Side-chain changes in a minibinder against a nuclear transport factor 2 family protein

The target was a nuclear transport factor 2 family protein from Fulvivirga.

Target sequence: MRKIIIPVLFCFLLSYDIYAQNSNTEEKAVLDVVEQLFDGMRAADSAMVHAVFYNKVEFYTAFTNKEGKRVLHEGALQGFLDAVGSPHDVIWDELIWDTEIRIDGNLAQVWTKYAFYAGDKFSHCGVDSFHLFKSEVGWKIFHLTDTREWKNCNVPDDIKEKHKKNP

Starting binder sequence: QNRLTPEELARALTRLAFGEDAEAAAAMERIRAYARSGGASPRALERVEKLAKEYEGYDRESLRFLFMLDLFEIFRDQ

Here is the predicted structure of the unmutated complex.
Amino acid sequence: MRKIIIPVLFCFLLSYDIYAQNSNTEEKAVLDVVEQLFDGMRAADSAMVHAVFYNKVEFYTAFTNKEGKRVLHEGALQGFLDAVGSPHDVIWDELIWDTEIRIDGNLAQVWTKYAFYAGDKFSHCGVDSFHLFKSEVGWKIFHLTDTREWKNCNVPDDIKEKHKKNP
Amino acid sequence: QNRLTPEELARALTRLAFGEDAEAAAAMERIRAYARSGGASPRALERVEKLAKEYEGYDRESLRFLFMLDLFEIFRDQ
């Protein structure tokens, strides 16, 4: 009994450490892909941005217009890449918080609050909703939908400070 | 031919979307002049004008980036 208990307890603790590390590693890999999107936007590097996307990707923005009509606007990858790689006078800085990551096999979902700054000017906030697929070359974004808000953003102080460091 | 380089066009589109009133108006006139000189189709200019009016109907400054993305798509897909 005691000899069996000691080996069983040790194996359980070792298995727990391996499981926790593997789960943490995949979440970090997914988050790194999302952060590379934002780093590429900050750097105006369309190749860095392009690399995070799968070869088939859908973009949407969901918002309510001035007349109170609900709009689901469809975006396009190439227009986004062209804009990122074009000359612009200010740094585009997107920052996230309260990030939720769910992973099952080769599927990941990321749901996160975000704030977007154009240079020193606060532009908007909302939620980014990502779907990623783990391809043979790693995690790739195949769906991105965001929402847009101007008020009630509740941007955390540490996020505001991080933005000041970026510009 | 008075053509804008790809870089000059990109800068005009970006300034139309993000510029303050006078800067945006000047960018719009550059785009009109470019189209009138034969650099862009009348249909492309018509789409830019329609899009600008549509985004005036939105009540939030937060849509400037989305407006810019739509402008880039017009000139990619002429």

All structures and binding outcomes here came from computation, not from experiment.

1. T14->Q likely made the binder far tighter than the starting design, by prediction. In binder helix 1, threonine had only grazed target H88. Glutamine packed against H88 and hydrogen-bonded to target S86 and the backbone of A83, so its longer polar side chain probably reached partners that threonine could not. Binder F18 also gained packing on target V90 and W92, and binder R60 on target W150, although some contacts were lost, including the salt bridge from binder R15 to target D89. This variant became the baseline.

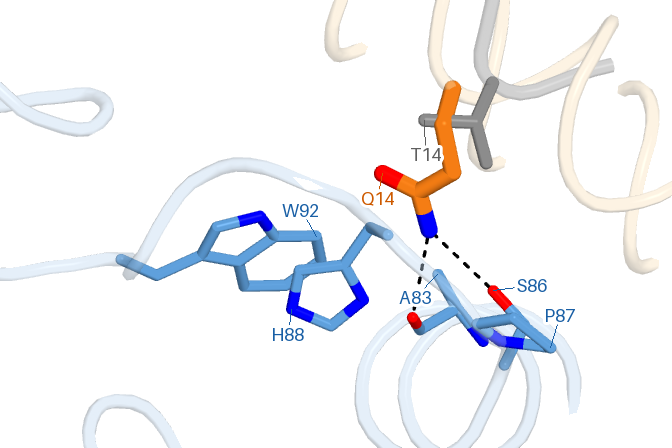
T14->Q near target A83, S86, P87, H88 and W92, with the old side chain in gray, the new one in orange and target residues in blue. Throughout, dashed lines are the polar contacts of just the one model drawn; the discussion ignores those that don't recur across predictions.

2. E7->Y/R11->I/R76->T was a large loss for predicted binding. Both new residues in helix 1 still lay against target P87. In helix 4, R76 had packed on target Q78 and formed a salt bridge with D82, whereas threonine only brushed G79. The binder shifted on the target, and its Q14 traded the hydrogen bonds to A83 and S86 for one to the backbone of D89. These polar losses may explain the result, but no single mutation could be blamed. The baseline was kept.

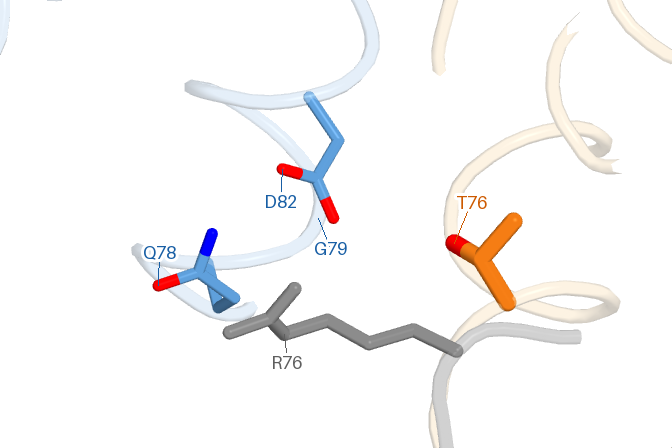
R76->T with target Q78, G79 and D82.

3. For R60->F/L63->Y/D70->H, the computed call was worse. Binder loop residue 60 lost its packing on target W150. In helix 4, Y63 also left W150, but kept target F63 and reached N65, V71 and H73, hydrogen-bonding to N65. Binder H70 packed on target H73 and bonded to the backbone of E74, replacing the aspartate's hydrogen bond to H73. The added contacts apparently did not make up for those lost, and none of the mutations was carried forward.

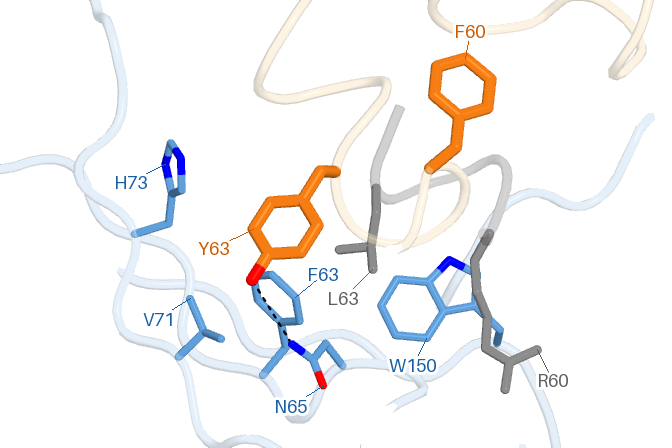
L63->Y and R60->F with target F63, N65, V71, H73 and W150.

4. With Y58->I, the binder was predicted to grip the target about the same. The tyrosine, in a binder loop, had rested on target F63 and N65, while isoleucine made only glancing contact with K66. That aromatic packing therefore seemed dispensable. The baseline did not change.

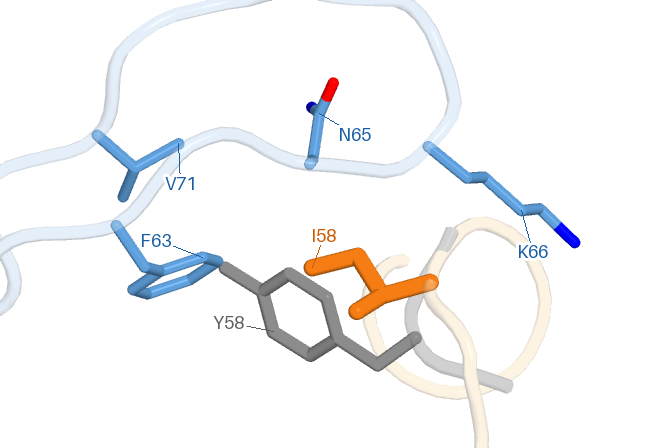
Y58->I with target F63, N65, K66 and V71.

5. In the E7->F variant, modelled binding was weaker than in the baseline. Either side chain at this helix 1 position packed on target P87, so the ring found no new partner. Further along the helix, binder R11 came off P87, and Q14 lost its packing on H88 and moved its hydrogen bond from the backbone of A83 to that of P87. The bulky ring may have disturbed how the helix sat against this target loop. E7 was retained.

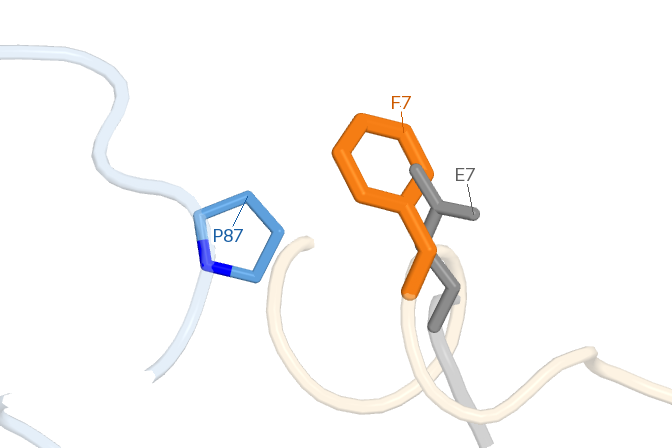
E7->F beside target P87.

6. Summed up briefly, the prediction for Q14->F was far worse. Phenylalanine packed against target H88 and V90, but had no amide to hydrogen-bond with A83 and S86. Binder F18 also lost target V90, and binder R60 lost target W150. Together with step 1, this suggested that position 14 needed both reach and hydrogen bonding, since neither a short polar side chain nor a large nonpolar one matched glutamine. Q14 stayed.

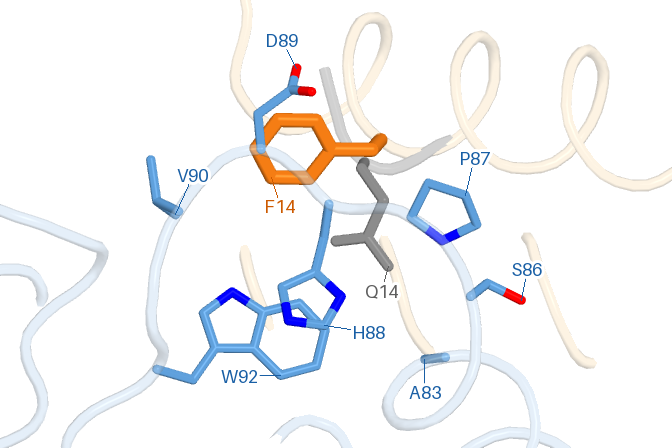
Q14->F with target A83, S86, H88, V90 and their neighbors.

7. E61->S was expected to leave the binder neither tighter nor looser than the baseline. The glutamate, at the start of helix 4, had formed a salt bridge with target K121, and serine made no lasting contact. Salt bridges often contribute little when water can solvate both charges, which may have been the case here. The mutation was not adopted.

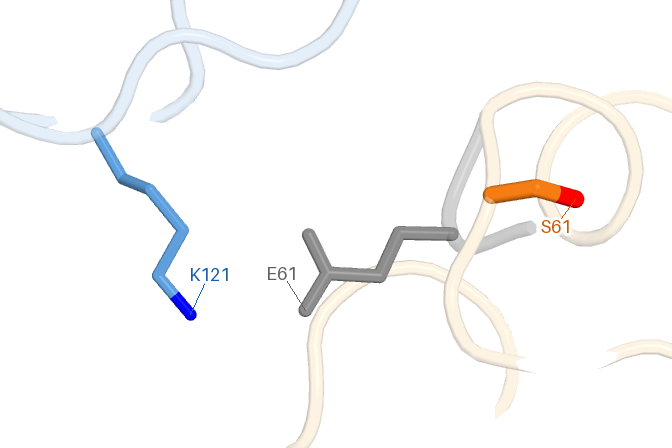
E61->S beside target K121.

8. R76->P was a loss for predicted binding. Arginine's packing on target Q78 and its salt bridge with D82 both disappeared, and proline found no stable partner. Proline also lacks the backbone NH used in helical hydrogen bonds, so it may have unsettled the end of helix 4. This step could not separate that effect from the lost contacts. The baseline kept R76.

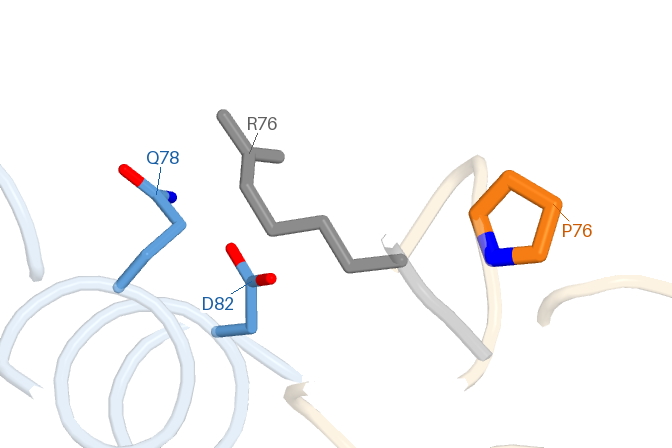
R76->P with target Q78 and D82.

9. For E20->D, the computed call was no difference. This binder loop residue had scarcely reached target K121, and the shorter aspartate made no consistent contact, so there was probably little to lose. Binder Y58 also came away from target F63, which agreed with step 4 that this packing mattered little. The baseline stood.

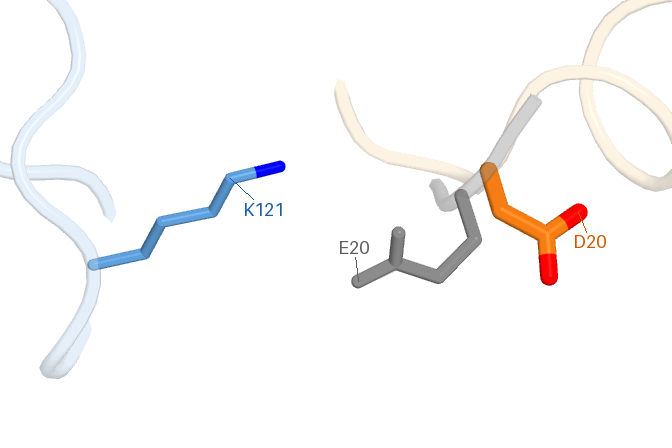
E20->D beside target K121.

10. With E61->D, the modelled grip on the target was about the same. Aspartate preserved the negative charge but was one methylene shorter, and the salt bridge to target K121 was lost. Two different replacements had now removed that bridge without evident cost. E61 remained in the baseline.

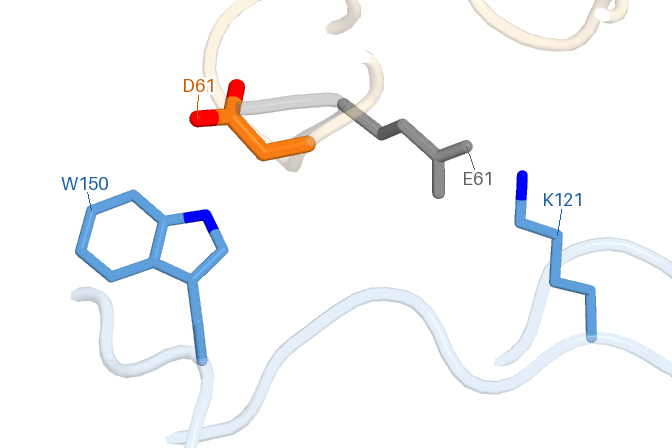
E61->D with target K121 and W150.

11. In the E7->I/F18->V/E61->Y variant, predicted binding was about as strong as in the baseline. Binder I7 only skimmed target P87. In helix 1, F18 had packed on target V90, W92 and A118, whereas valine made just faint contacts. Binder Y61 exchanged the salt bridge for light contact with target K121, F122 and S123, and binder R76 lost its bridge to D82. The contacts did not explain why so many losses were tolerated. The variant was set aside.

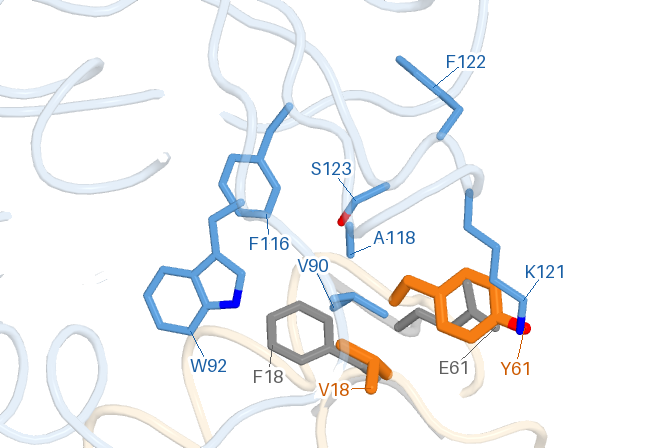
F18->V and E61->Y with target V90, W92, A118, K121, F122 and S123.

12. In a word, the prediction for Y58->E/L63->V/F65->M was better. Binder loop residue 58 gave up target F63 and N65 for a slight touch on K66. In helix 4, valine at position 63 kept target F63 but left W150, and methionine at position 65 packed on target F116, where phenylalanine had leaned on W92. Binder E61 gained a hydrogen bond to target S123, and binder S62 gained packing on R148. Smaller or more flexible side chains may have let helix 4 settle against the target's strands, though the credit belonged to the set as a whole. All three joined Q14 in the new baseline.

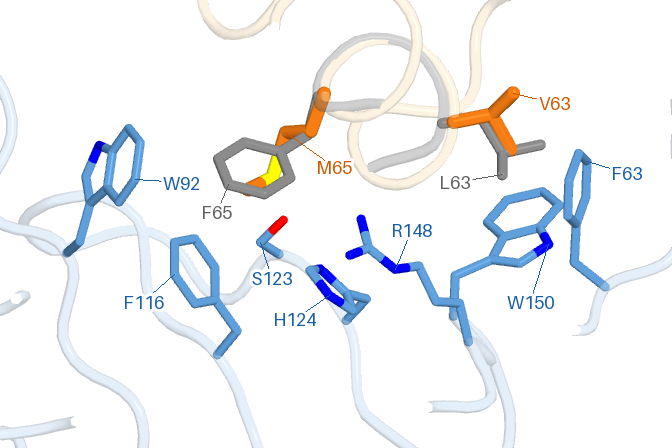
F65->M and L63->V with target F63, W92, F116, S123, R148 and W150.

13. L69->V was predicted to make the binder neither tighter nor looser than this baseline. In the middle of helix 4, valine preserved leucine's packing on target F80 and added G79, while binder D70 stopped packing on target H73. Either aliphatic side chain seemed adequate to cover F80. L69 was kept.

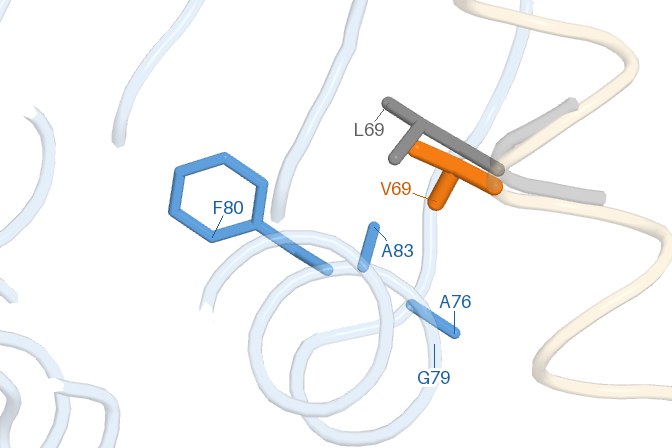
L69->V with target A76, G79, F80 and A83.

14. L66->A was a loss for computed binding. From helix 4, leucine had spanned target T61, F63, H73 and R148, but alanine barely reached the last two. Binder S62, V63 and D70 also lost packing on target R148, F63 and H73, respectively. A methyl group probably left this patch underfilled, and new contacts with target W150 and W92 did not compensate. The baseline retained L66.

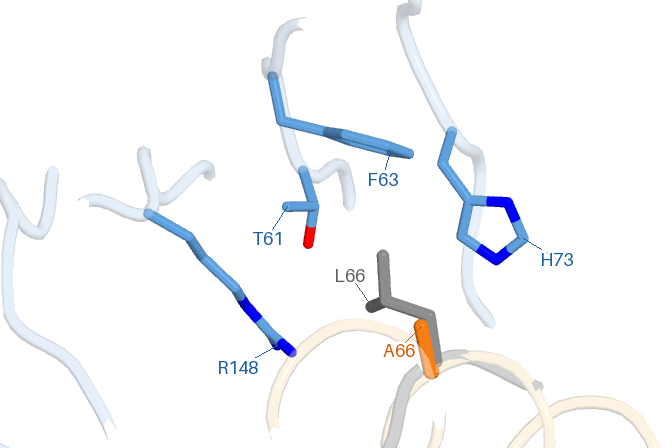
L66->A with target T61, F63, H73 and R148.

15. For F18->I, the computed call was worse. The ring in helix 1 had covered target V90, W92 and A118, and isoleucine held only V90. Reduced hydrophobic coverage was a plausible cause, but valine had been tolerated here in step 11, alongside other mutations and on an earlier baseline. The ring's value may therefore have depended on its surroundings. F18 stayed.

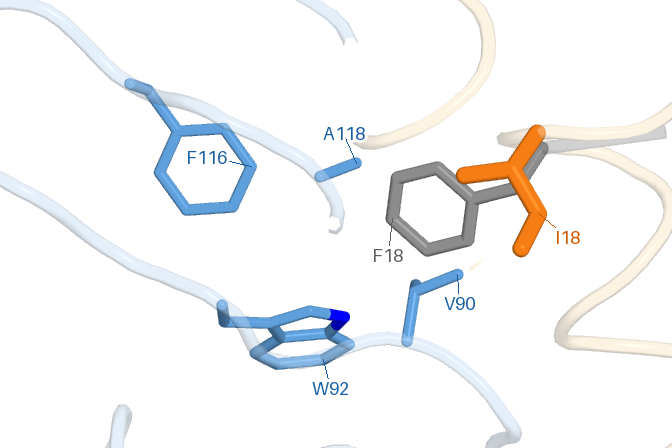
F18->I with target V90, W92, F116 and A118.

The best design overall was the step 12 variant, which carried T14->Q/Y58->E/L63->V/F65->M and was predicted to bind far better than the start, with a confidently modelled interface.

Final binder sequence: QNRLTPEELARALQRLAFGEDAEAAAAMERIRAYARSGGASPRALERVEKLAKEYEGEDRESVRMLFMLDLFEIFRDQ

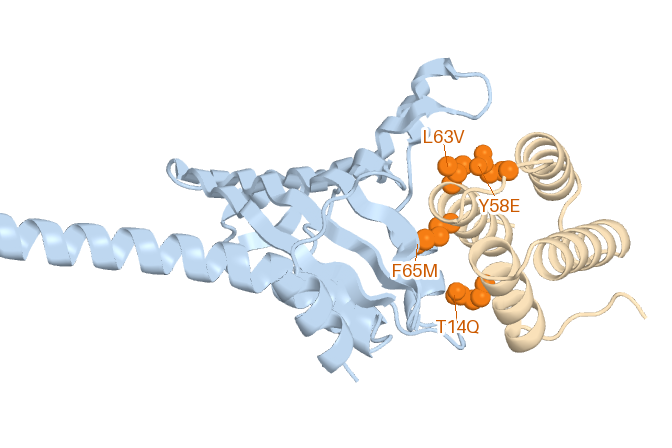
The whole final complex, with the target in pale blue, the binder in pale orange and the side chains that differ from the start as orange spheres.

The predictions favored a binder that met this target mainly through helices 1 and 4. In helix 1, the clearest preference was for glutamine at position 14, long and polar enough to hydrogen-bond with target S86 and the backbone of A83. In the final design, phenylalanine was preferred over isoleucine at position 18, against target V90, W92 and A118.

In helix 4, the predictions favored a substantial hydrophobic side chain such as leucine at position 66, leucine or valine at 69 against target F80, and arginine at 76 beside target Q78 and D82. Binder V63 and M65 were favored as a group with E58 in the preceding loop. Binder M68, D70, F72 and E73 also lined the interface, but their individual contributions were untested. Positions 20, 58 and 61 tolerated the single mutations tried.

The changes to avoid, by these predictions, were threonine or phenylalanine at binder position 14, phenylalanine at 7, alanine at 66 and proline at 76. Added aromatic bulk never improved predicted binding in these steps, whereas well-placed hydrogen bonds accompanied both gains.